Design review of an antibody Fv against RcsF

The starting design is an antibody Fv that sits on RcsF from Pseudidiomarina sediminum, across a short helix, the loop after it and the neighbouring strands. Every statement about binding here traces back to a prediction for the interface, so structures and outcomes alike are computed, not measured.

Target sequence, possibly a single domain of the protein: MRLWLAALVALGSLAGCATVPESIPAGELERASQVEFIQPYELSRTDVSFTHLGTVYGASCQSPLASEKASQQVAMIRLKLATLEQQGNRVVFKRCEQNGEGSCSSGWRCEGEAYQMNPLR

Starting design: VH: EVQLQQSGPELVKPGASVKMSCKASGYTFTIAVVNWVKQSHGKSLEWIGRIIYFIDDIFYNQKFKGKATLTVDKSSRTAHMELRSLTSADSALYFCVRLEKSRRRVRDYWGQGTTVTVSS VL: DILLTQSPAILSVSPGERVSFSCRASQSIKKFLHWYQQRTNGSPRLVIKYSSRLESGIPSRFSGSGSGTDFTLSINSVESEDIADYYCQQDKNELQTFGGGTKLEIK

This is the structural model for those sequences.
């Protein structure tokens, strides 16, 4: 569940807390845990079925009045939430860019491809 | 049943390029992953690379970077491989291997192969 | 690169004998090892996937075992239709590799 996030969090458990990143409610974090990042080569598996659901995005935006900076970590969590909203449980990460939407004083936007992975019947 | 049809044999001169195709017939399904394999002298198998057309993701075996180019025509759902700057070492049988869903199973299907002969 | 070493290069047996094919990986590939059969003038076809899972349509006399670095394909009682080259292949990571093959002959 947190292997992708563990790669980010293991490095940032002390250092990542130096900034005040945008927070995500605990309930949203639990929902995001239903989605796992996978590598592209895993789509070649023949012991499960993958259904492509489309491109998904996650964003983090610091509004002009907010003290909380945009966070790549938050944008990636929202990428999982966007995947879940498409009824997906797996997402292939493509990229994150540090250029949010136009009204953001700082921003992150992450892109991925959503999938539903199911056992074979 | 899913059947893969590869384009016919190619007899080409050194230095030229060749582009071969791979199309699924029977039950037409959304292809996700297409691999290409070189078989030299009827024996050794070498994986060239794969393309996942939904995400435009391509991975090449380092040995074939610059030699092979993988593409998919999404409208016709036909996979292509182009080999450039051909030499006698490129003479081989080339397989496409496609991941396809047929009814309730997922498996790799192999084409019949495309023979490339490079002669001076 | 993960090297797959198959041995022996040639197996010569009588019909009805049990045979085993060996494949050794240069590093652990867990169970991401697959076995292919290629008859003369044919395309490779999958026999065993994920070390031990028999592919649909393959006779039950075929079986596979192993995990990590050492893998075995077995045929309980060889039949003439089993004359072929057998390859192991791994796809644990992005780069896939094949073994050099083992030829099965009937005496």
């Amino acid at each position: 569940m947190r292997l992708w996030l563990a790669a980010l969090v293991a490095l940032g458990s002390l250092a990542g807390c130096a900034t005040v990143p945008e927070s995500i409610p605990a309930g949203e974090l639990e929902r995001a845990s239903q989605v796992e990042f996978i590598q592209p080569y895993e789509l070649s598996r023949t012991d499960v079925s993958f259904t492509h659901l489309g491109t998904v995005y996650g964003a983090s935006c610091q509004s002009p009045l907010a003290s909380e900076k945009a966070s790549q970590q938050v944008a990636m969590i929202r990428l999982k939430l966007a995947t879940l909203e498409q009824q997906g449980n797996r997402v292939v990460f493509k990229r994150c860019e540090q250029n949010g939407e136009g009204s953001c004083s700082s921003g992150w936007r992450c892109e991925g491809e959503a999938y539903q992975m199911n056992p074979l019947r | 049943e899913v059947q893969l049809q590869q384009s016919g044999p190619e007899l080409v001169k050194p230095g030229a390029s060749v582009k071969m195709s791979c199309k699924a017939s029977g039950y037409t399904f959304t292809i996700a992953v297409v691999n290409w394999v070189k078989q030299s002298h009827g024996k050794s198998l070498e994986w060239i690379g794969r393309i996942i057309y939904f995400i435009d993701d391509i991975f090449y075996n380092q040995k074939f970077k610059g030699k092979a180019t993988l593409t998919v025509d999404k409208s016709s759902r036909t996979a292509h491989m182009e080999l450039r700057s051909l030499t006698s070492a490129d003479s081989a049988l080339y397989f496409c291997v496609r991941l396809e869903k047929s009814r309730r199973r997922v498996r790799d299907y192999w084409g019949q192969g495309t023979t490339v002969t490079v002669s001076s | 690169d993960i090297l797959l070493t198959q041995s022996p290069a040639i197996l010569s047996v009588s019909p009805g004998e049990r045979v085993s094919f060996s494949c050794r990986a240069s590093q652990s590939i867990k169970k991401f090892l697959h076995w292919y059969q290629q008859r003369t003038n044919g395309s490779p076809r999958l026999v065993i996937k994920y070390s031990s899972r028999l592919e649909s349509g393959i006779p039950s006399r075929f079986s596979g075992s192993g995990s990590g670095t050492d893998f075995t394909l077995s045929i309980n009682s060889v039949e003439s239709e089993d004359i072929a080259d057998y390859y192991c292949q791994q796809d644990k990571n992005e780069l896939q590799t094949f073994g050099g093959g083992t030829k099965l002959e009937i005496k």

Numbering is sequential along each chain and follows no antibody scheme. On the target's helix, heavy-chain Val33 rests against Leu43, heavy-chain Ile52 against Pro40 and Leu43, heavy-chain Asp57 against Pro40, and heavy-chain Leu99 against Ser44, while light-chain Glu94 holds target Tyr41. On the strands, heavy-chain Phe54 meets target His52, and heavy-chain Ile55 meets target Lys94 and Glu113. Heavy-chain Val106 lies against target Thr46, Ser49 and Leu120, and light-chain Lys49 and Tyr50 hydrogen-bond to the backbone of target Thr46.

The predicted outcome of heavy-chain Asp57→Leu is a loss of binding to the target. The aspartate, in CDR-H2, lies against target Pro40, and with leucine the Fv has no reliable placement. A hydrophobic side chain might seem a natural partner for a proline ring, but this position may depend on aspartate's polarity or on its influence over the shape of the loop. The starting design remains the running best.

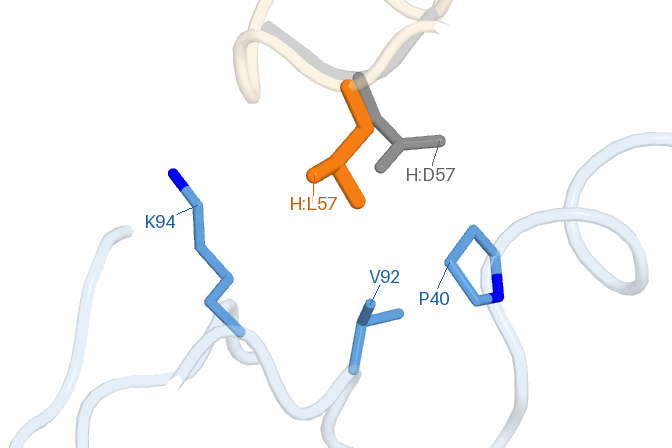
Heavy-chain Asp57→Leu near target Pro40, Val92 and Lys94, with the old side chain in gray, the new one in orange and the target's residues in blue. Throughout, dashed lines are the polar contacts of just the one model drawn; the text counts only contacts that most of the models share.

Carrying heavy-chain Ile31→Leu + Arg103→Pro, the binder is expected to attach far less firmly. Neither Ile31 in CDR-H1 nor Arg103 in CDR-H3 keeps a consistent contact in the starting design, and the edited Fv cannot be placed with confidence, so contacts do not explain the loss. Proline may restrict the CDR-H3 backbone unfavorably, although the edits are not separated. Both are dropped.

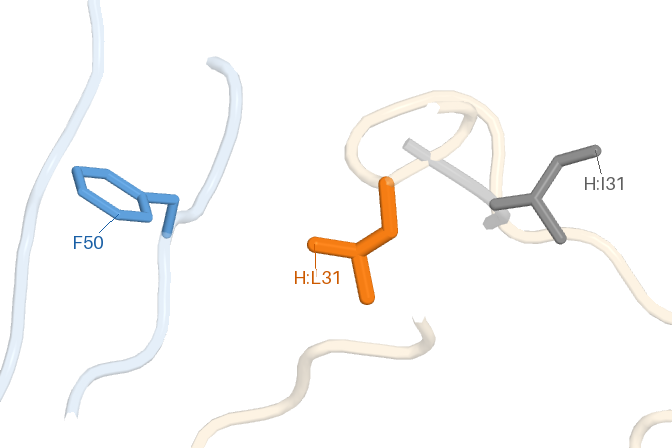
Heavy-chain Ile31→Leu beside target Phe50.

After heavy-chain Val33→Leu + Val106→Thr + Arg107→Ala and light-chain Asn93→Thr, the computed affinity is far lower. Beforehand, heavy-chain Val33 touches target Leu43, and heavy-chain Val106 sits among target Thr46, Ser49 and Leu120. Heavy-chain Arg107 only grazes target Thr46, as light-chain Asn93 does target Tyr41. Afterwards no dependable bound arrangement emerges. Threonine keeps valine's shape but would bring a hydroxyl toward the target's leucine, one possible cost among several. None of these edits is kept.

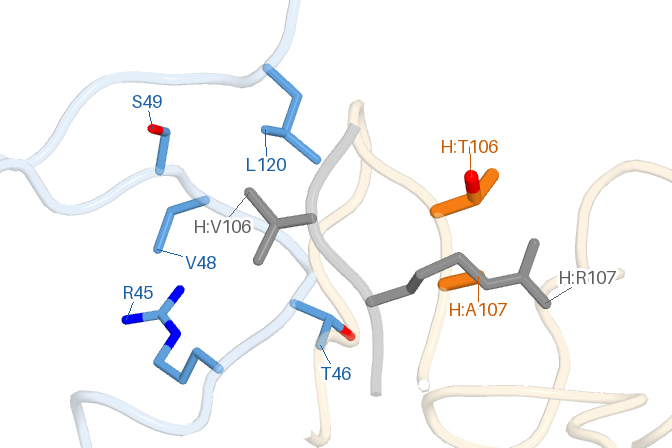
Heavy-chain Val106→Thr + Arg107→Ala, laid onto the earlier design's pose, with target Arg45, Thr46, Val48, Ser49 and Leu120.

The modelled outcome of light-chain Glu94→Tyr is weaker binding. This CDR-L3 glutamate lies along target Tyr41 and hydrogen-bonds to its backbone, whereas the tyrosine design has no well-defined position on the target. A carboxylate is a good acceptor for a backbone NH, and a bulky ring probably cannot reproduce that geometry. The glutamate stays.

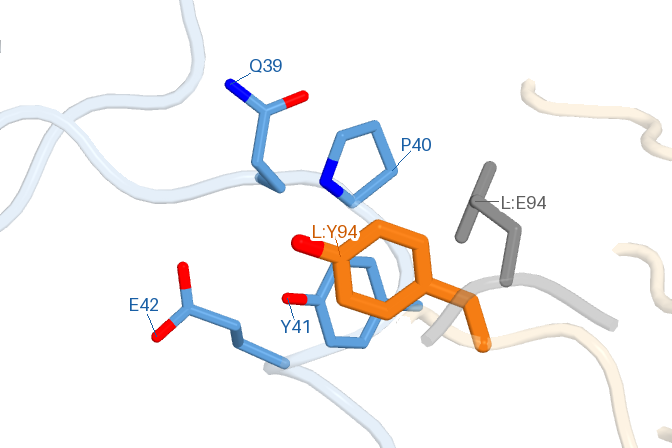
Light-chain Glu94→Tyr, laid onto the earlier design's pose, with target Gln39, Pro40, Tyr41 and Glu42.

Carrying heavy-chain Arg50→Lys + Ile52→Tyr + Arg104→Asp and light-chain Glu94→Asp, the binder is predicted to hold the target much less firmly. The substantial contacts at stake are heavy-chain Ile52 with target Pro40 and Leu43, and light-chain Glu94 with target Tyr41. Heavy-chain Arg50 merely brushes target Pro40 and Tyr41, and heavy-chain Arg104 brushes target Leu120 and Arg121. The new complex is too uncertain to read. Tyrosine may crowd the helix and the shorter light-chain aspartate may fall short of it, but no single edit can be blamed, and the running best is unchanged.

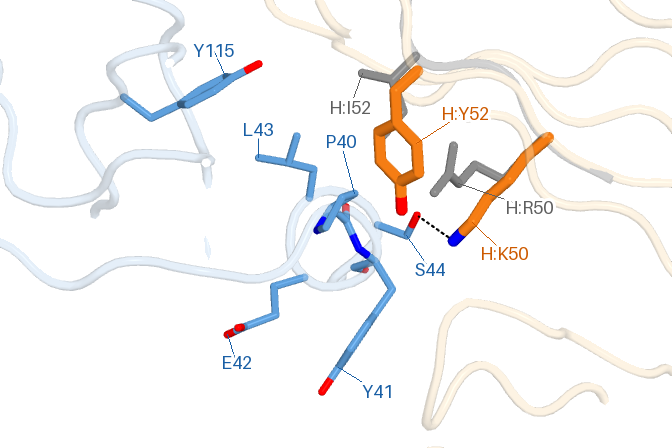
Heavy-chain Ile52→Tyr + Arg50→Lys beside target Pro40 through Ser44 and Tyr115.

After heavy-chain Ile55→Leu and light-chain Gln96→Arg, the predicted affinity is lower. Heavy-chain Ile55, in CDR-H2, leans on target Glu113 and bonds through its own backbone to target Lys94, while light-chain Gln96 has no lasting contact. The edited design lacks a trustworthy placement. Arginine might disturb CDR-L3 where it meets the heavy chain, but this design cannot tell the two edits apart, and it is set aside.

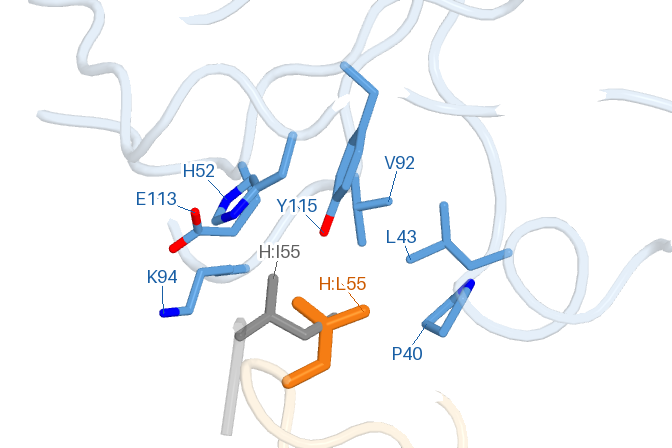
Heavy-chain Ile55→Leu among target Pro40, Leu43, His52, Val92, Lys94, Glu113 and Tyr115.

The predicted outcome of heavy-chain Val33→Ile + Lys101→His + Arg105→Tyr and light-chain Asp91→Thr is a gain in binding. In CDR-H3, Lys101 only skims target Ser49 and Thr51. Histidine there hydrogen-bonds to the backbone of target Leu43, Arg45 and Phe50 and fits against target Ser49 and Phe50. Its compact ring can both donate and accept hydrogen bonds, which plausibly suits this stretch of exposed backbone.

Heavy-chain Ile33 keeps the contact with target Leu43, heavy-chain Tyr105 comes just within reach of target Ser49 and Leu120, and light-chain Thr91 gives up a faint contact with target Tyr41. Elsewhere, heavy-chain Ile31 settles against target Phe50, His52 and Tyr115, and heavy-chain Ile55 loses its bond to target Lys94. Histidine shows the largest change in contacts, but the credit belongs to the group. All four edits are carried forward in the new running best.

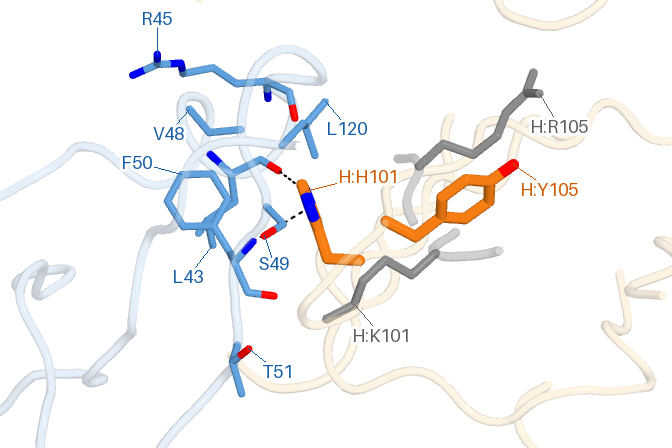
Heavy-chain Lys101→His + Arg105→Tyr with target Leu43, Arg45, Ser49, Phe50, Thr51 and Leu120.

Carrying heavy-chain Ile55→Ser + Asp57→Pro + Ser102→Ala and light-chain Glu94→Asp, the binder is expected to attach far less firmly than the running best. Before the edits, heavy-chain Ile55 meets target Glu113, heavy-chain Asp57 meets target Pro40, and light-chain Glu94 meets target Tyr41, with heavy-chain Ser102 at the fringe of target Ser49 and Phe50. After them, no convincing complex forms in the prediction. Serine removes nonpolar surface and proline constrains the backbone, so together they may unseat CDR-H2. The set is discarded.

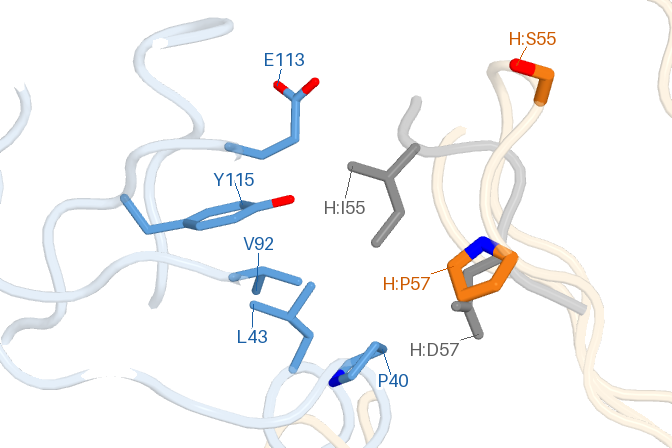
Heavy-chain Ile55→Ser + Asp57→Pro, laid onto the earlier design's pose, with target Pro40, Leu43, Val92, Glu113 and Tyr115.

After heavy-chain Ile55→Leu + Tyr105→Ser, the modelled affinity is higher. Leucine keeps the contact with target Glu113 and also reaches target Pro40, perhaps because it branches farther from the backbone than isoleucine. Serine, like the tyrosine before it, only grazes target Ser49 and Leu120, while neighbouring heavy-chain Arg104 gains a contact with target Asn118. Both edits join the running best. The earlier loss involving the same leucine therefore probably reflects its light-chain partner edit or the different background.

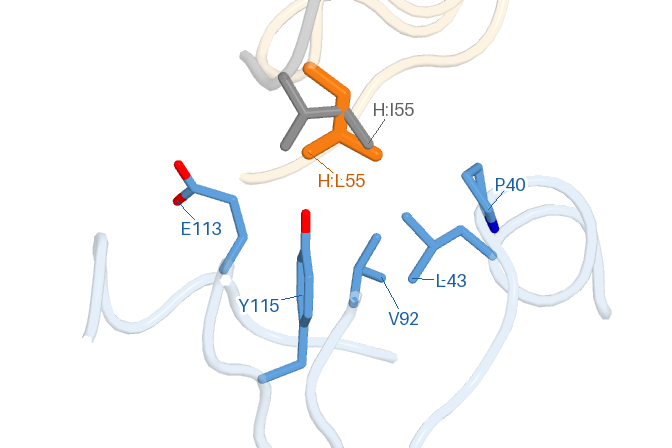
Heavy-chain Ile55→Leu with target Pro40, Leu43, Val92, Glu113 and Tyr115.

The computed outcome of heavy-chain Ile31→Phe + Ile52→Phe + Ser105→Arg + Val106→Ala is a large loss of binding. In the running best, heavy-chain Ile31 fits against target Phe50, Thr51 and Tyr115, heavy-chain Ile52 against target Pro40 and Leu43, and heavy-chain Val106 against target Thr46 and Leu120. Heavy-chain Ser105 is peripheral. The new design cannot be positioned reliably. The rings may overfill spaces that suit isoleucine, while alanine may leave a gap. None of the edits is retained.

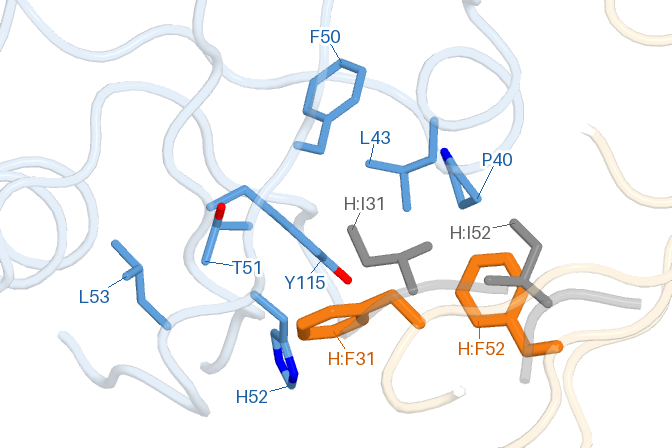
Heavy-chain Ile31→Phe + Ile52→Phe, laid onto the earlier design's pose, with target Pro40, Leu43, Phe50, Thr51, His52 and Tyr115.

Carrying heavy-chain Asp108→Leu, the binder is predicted to attach more firmly. Neither side chain, at the base of CDR-H3, makes a persistent contact with the target, so the effect appears indirect. The backbone of heavy-chain Arg104 gains a hydrogen bond to target Ser49, which suggests that the edit changes how the loop is presented. The leucine is carried forward in the running best.

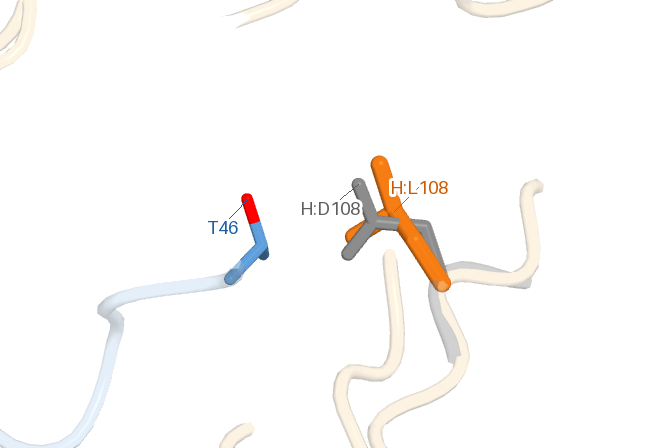
Heavy-chain Asp108→Leu, shown with target Thr46.

After heavy-chain His101→Leu, the expected affinity is far lower. Histidine bonds to the backbone of target Leu43 and Phe50 and lies against target Ser49 and Phe50, and with leucine the Fv's placement becomes uncertain. Leucine is of broadly similar size but its side chain cannot hydrogen-bond, so this single edit suggests that the polar ring does more than fill space. Histidine stays.

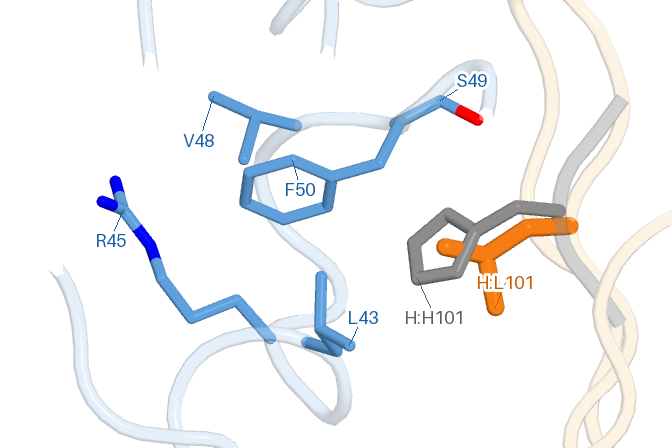
Heavy-chain His101→Leu with target Leu43, Arg45, Val48, Ser49 and Phe50.

The predicted outcome of heavy-chain Ile52→Arg + Asp57→Asn + Leu99→Phe + Ser102→Ala is a steep loss of binding. Heavy-chain Ile52 and Asp57 both rest on target Pro40, heavy-chain Leu99 rests on target Ser44 and Thr46, and heavy-chain Ser102 hardly reaches target Ser49. The edited design yields no credible bound structure. Added bulk and charge against the helix could be responsible, though the contributions cannot be separated here. The running best stands.

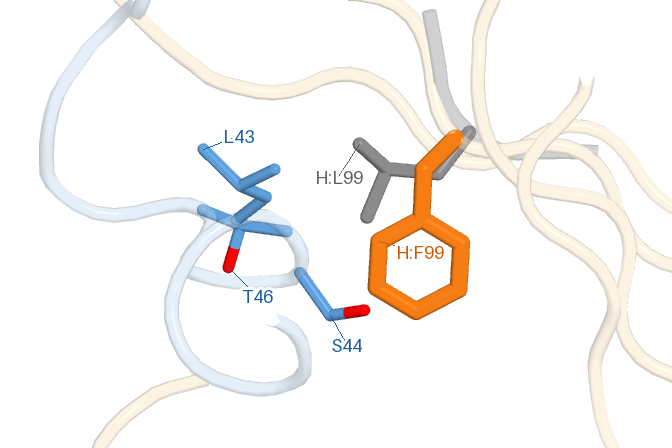
Heavy-chain Leu99→Phe, laid onto the earlier design's pose, with target Leu43, Ser44 and Thr46.

Carrying heavy-chain Ile52→Arg alone, the binder is modelled as attaching far less firmly. Arginine trades isoleucine's contact with target Pro40 for a hydrogen bond to target Tyr115. Light-chain Tyr50 gains a bond to target Asp47, and the backbone of light-chain Lys92 gains one to target Tyr41. However, heavy-chain Leu55 comes away from target Pro40 and Glu113, and heavy-chain Asp57 also leaves that proline. The new hydrogen bonds apparently do not repay the loss of close CDR-H2 packing. Isoleucine is retained.

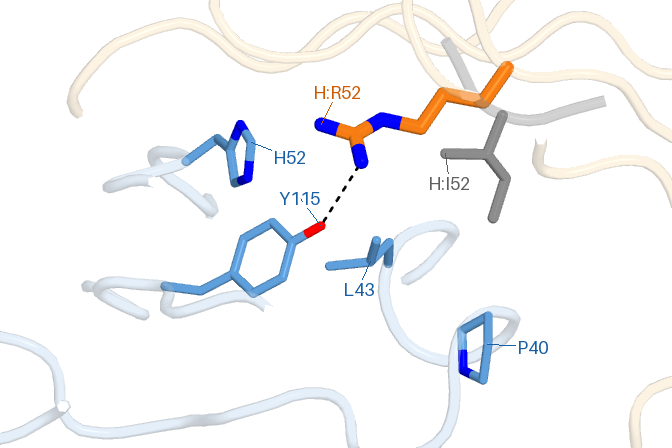
Heavy-chain Ile52→Arg with target Pro40, Leu43, His52 and Tyr115.

After heavy-chain His101→Trp + Val106→Ile, the predicted affinity is lower. Tryptophan lies against target Leu43, Phe50 and Tyr115 but makes none of histidine's bonds to the backbone. Isoleucine keeps target Thr46 and Leu120 and adds Ser49. Heavy-chain Ile33 gains target Ser44, and the backbone of heavy-chain Arg103 bonds to target Asn118, but heavy-chain Ile31 loses target Phe50 and Tyr115, and heavy-chain Leu99 loses target Thr46. The large ring seems to displace its neighbours, although the isoleucine may share responsibility. Neither edit is kept.

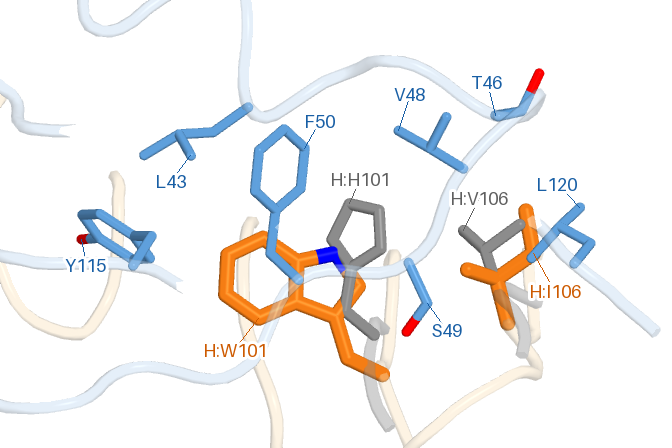
Heavy-chain His101→Trp + Val106→Ile with target Leu43, Thr46, Ser49, Phe50, Tyr115 and Leu120.

The best design overall differs from the start by heavy-chain Val33→Ile + Ile55→Leu + Lys101→His + Arg105→Ser + Asp108→Leu and light-chain Asp91→Thr. Its predicted binding is far better than that of the starting design, and confidence in its modelled interface is moderate.

Final design: VH: EVQLQQSGPELVKPGASVKMSCKASGYTFTIAIVNWVKQSHGKSLEWIGRIIYFLDDIFYNQKFKGKATLTVDKSSRTAHMELRSLTSADSALYFCVRLEHSRRSVRLYWGQGTTVTVSS VL: DILLTQSPAILSVSPGERVSFSCRASQSIKKFLHWYQQRTNGSPRLVIKYSSRLESGIPSRFSGSGSGTDFTLSINSVESEDIADYYCQQTKNELQTFGGGTKLEIK

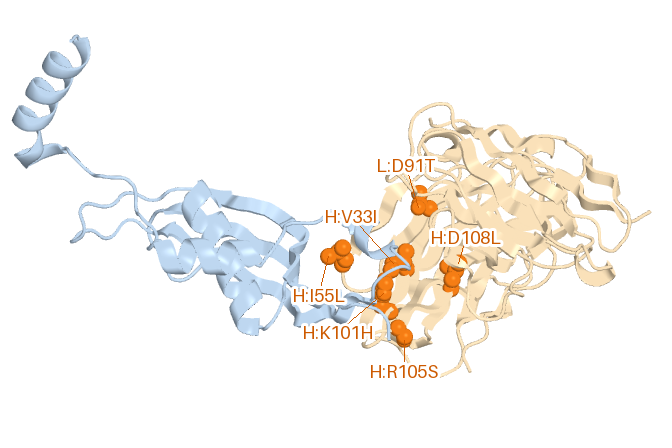
The whole final complex, with the target in pale blue, the binder in pale orange and the side chains that differ from the start as orange spheres.

Against this target, the predictions favor medium-sized aliphatic side chains over the helix and adjacent strands. Heavy-chain Ile52 and Leu55 cover target Pro40, with heavy-chain Asp57 alongside, and the leucine also reaches target Val92 and Glu113 and bonds through its backbone to target Lys94. Heavy-chain Ile33 covers target Leu43, and heavy-chain Ile31 covers target Phe50 through His52 and Tyr115. Heavy-chain Leu99 and Val106 flank target Thr46.

They also favor polar groups that meet the target's backbone. The best supported is heavy-chain His101, bonded to target Leu43 and Phe50. Light-chain Lys49 and Tyr50 hold the backbone of target Thr46, and heavy-chain Arg103 and Arg104 engage the target's tail around Pro119 and Arg121, largely through their own backbone, though none of these is tested alone. Glutamate is preferred at light-chain position 94 beside target Tyr41, and leucine over aspartate at heavy-chain position 108, away from direct contact.

The predictions disfavor arginine at heavy-chain position 52, leucine at heavy-chain positions 57 and 101, and tyrosine at light-chain position 94. Large aromatic rings at heavy-chain positions 31, 52, 99 and 101, and prolines in the binding loops, also appear only in designs with weaker predicted binding, but always alongside other edits, so that warning is less certain.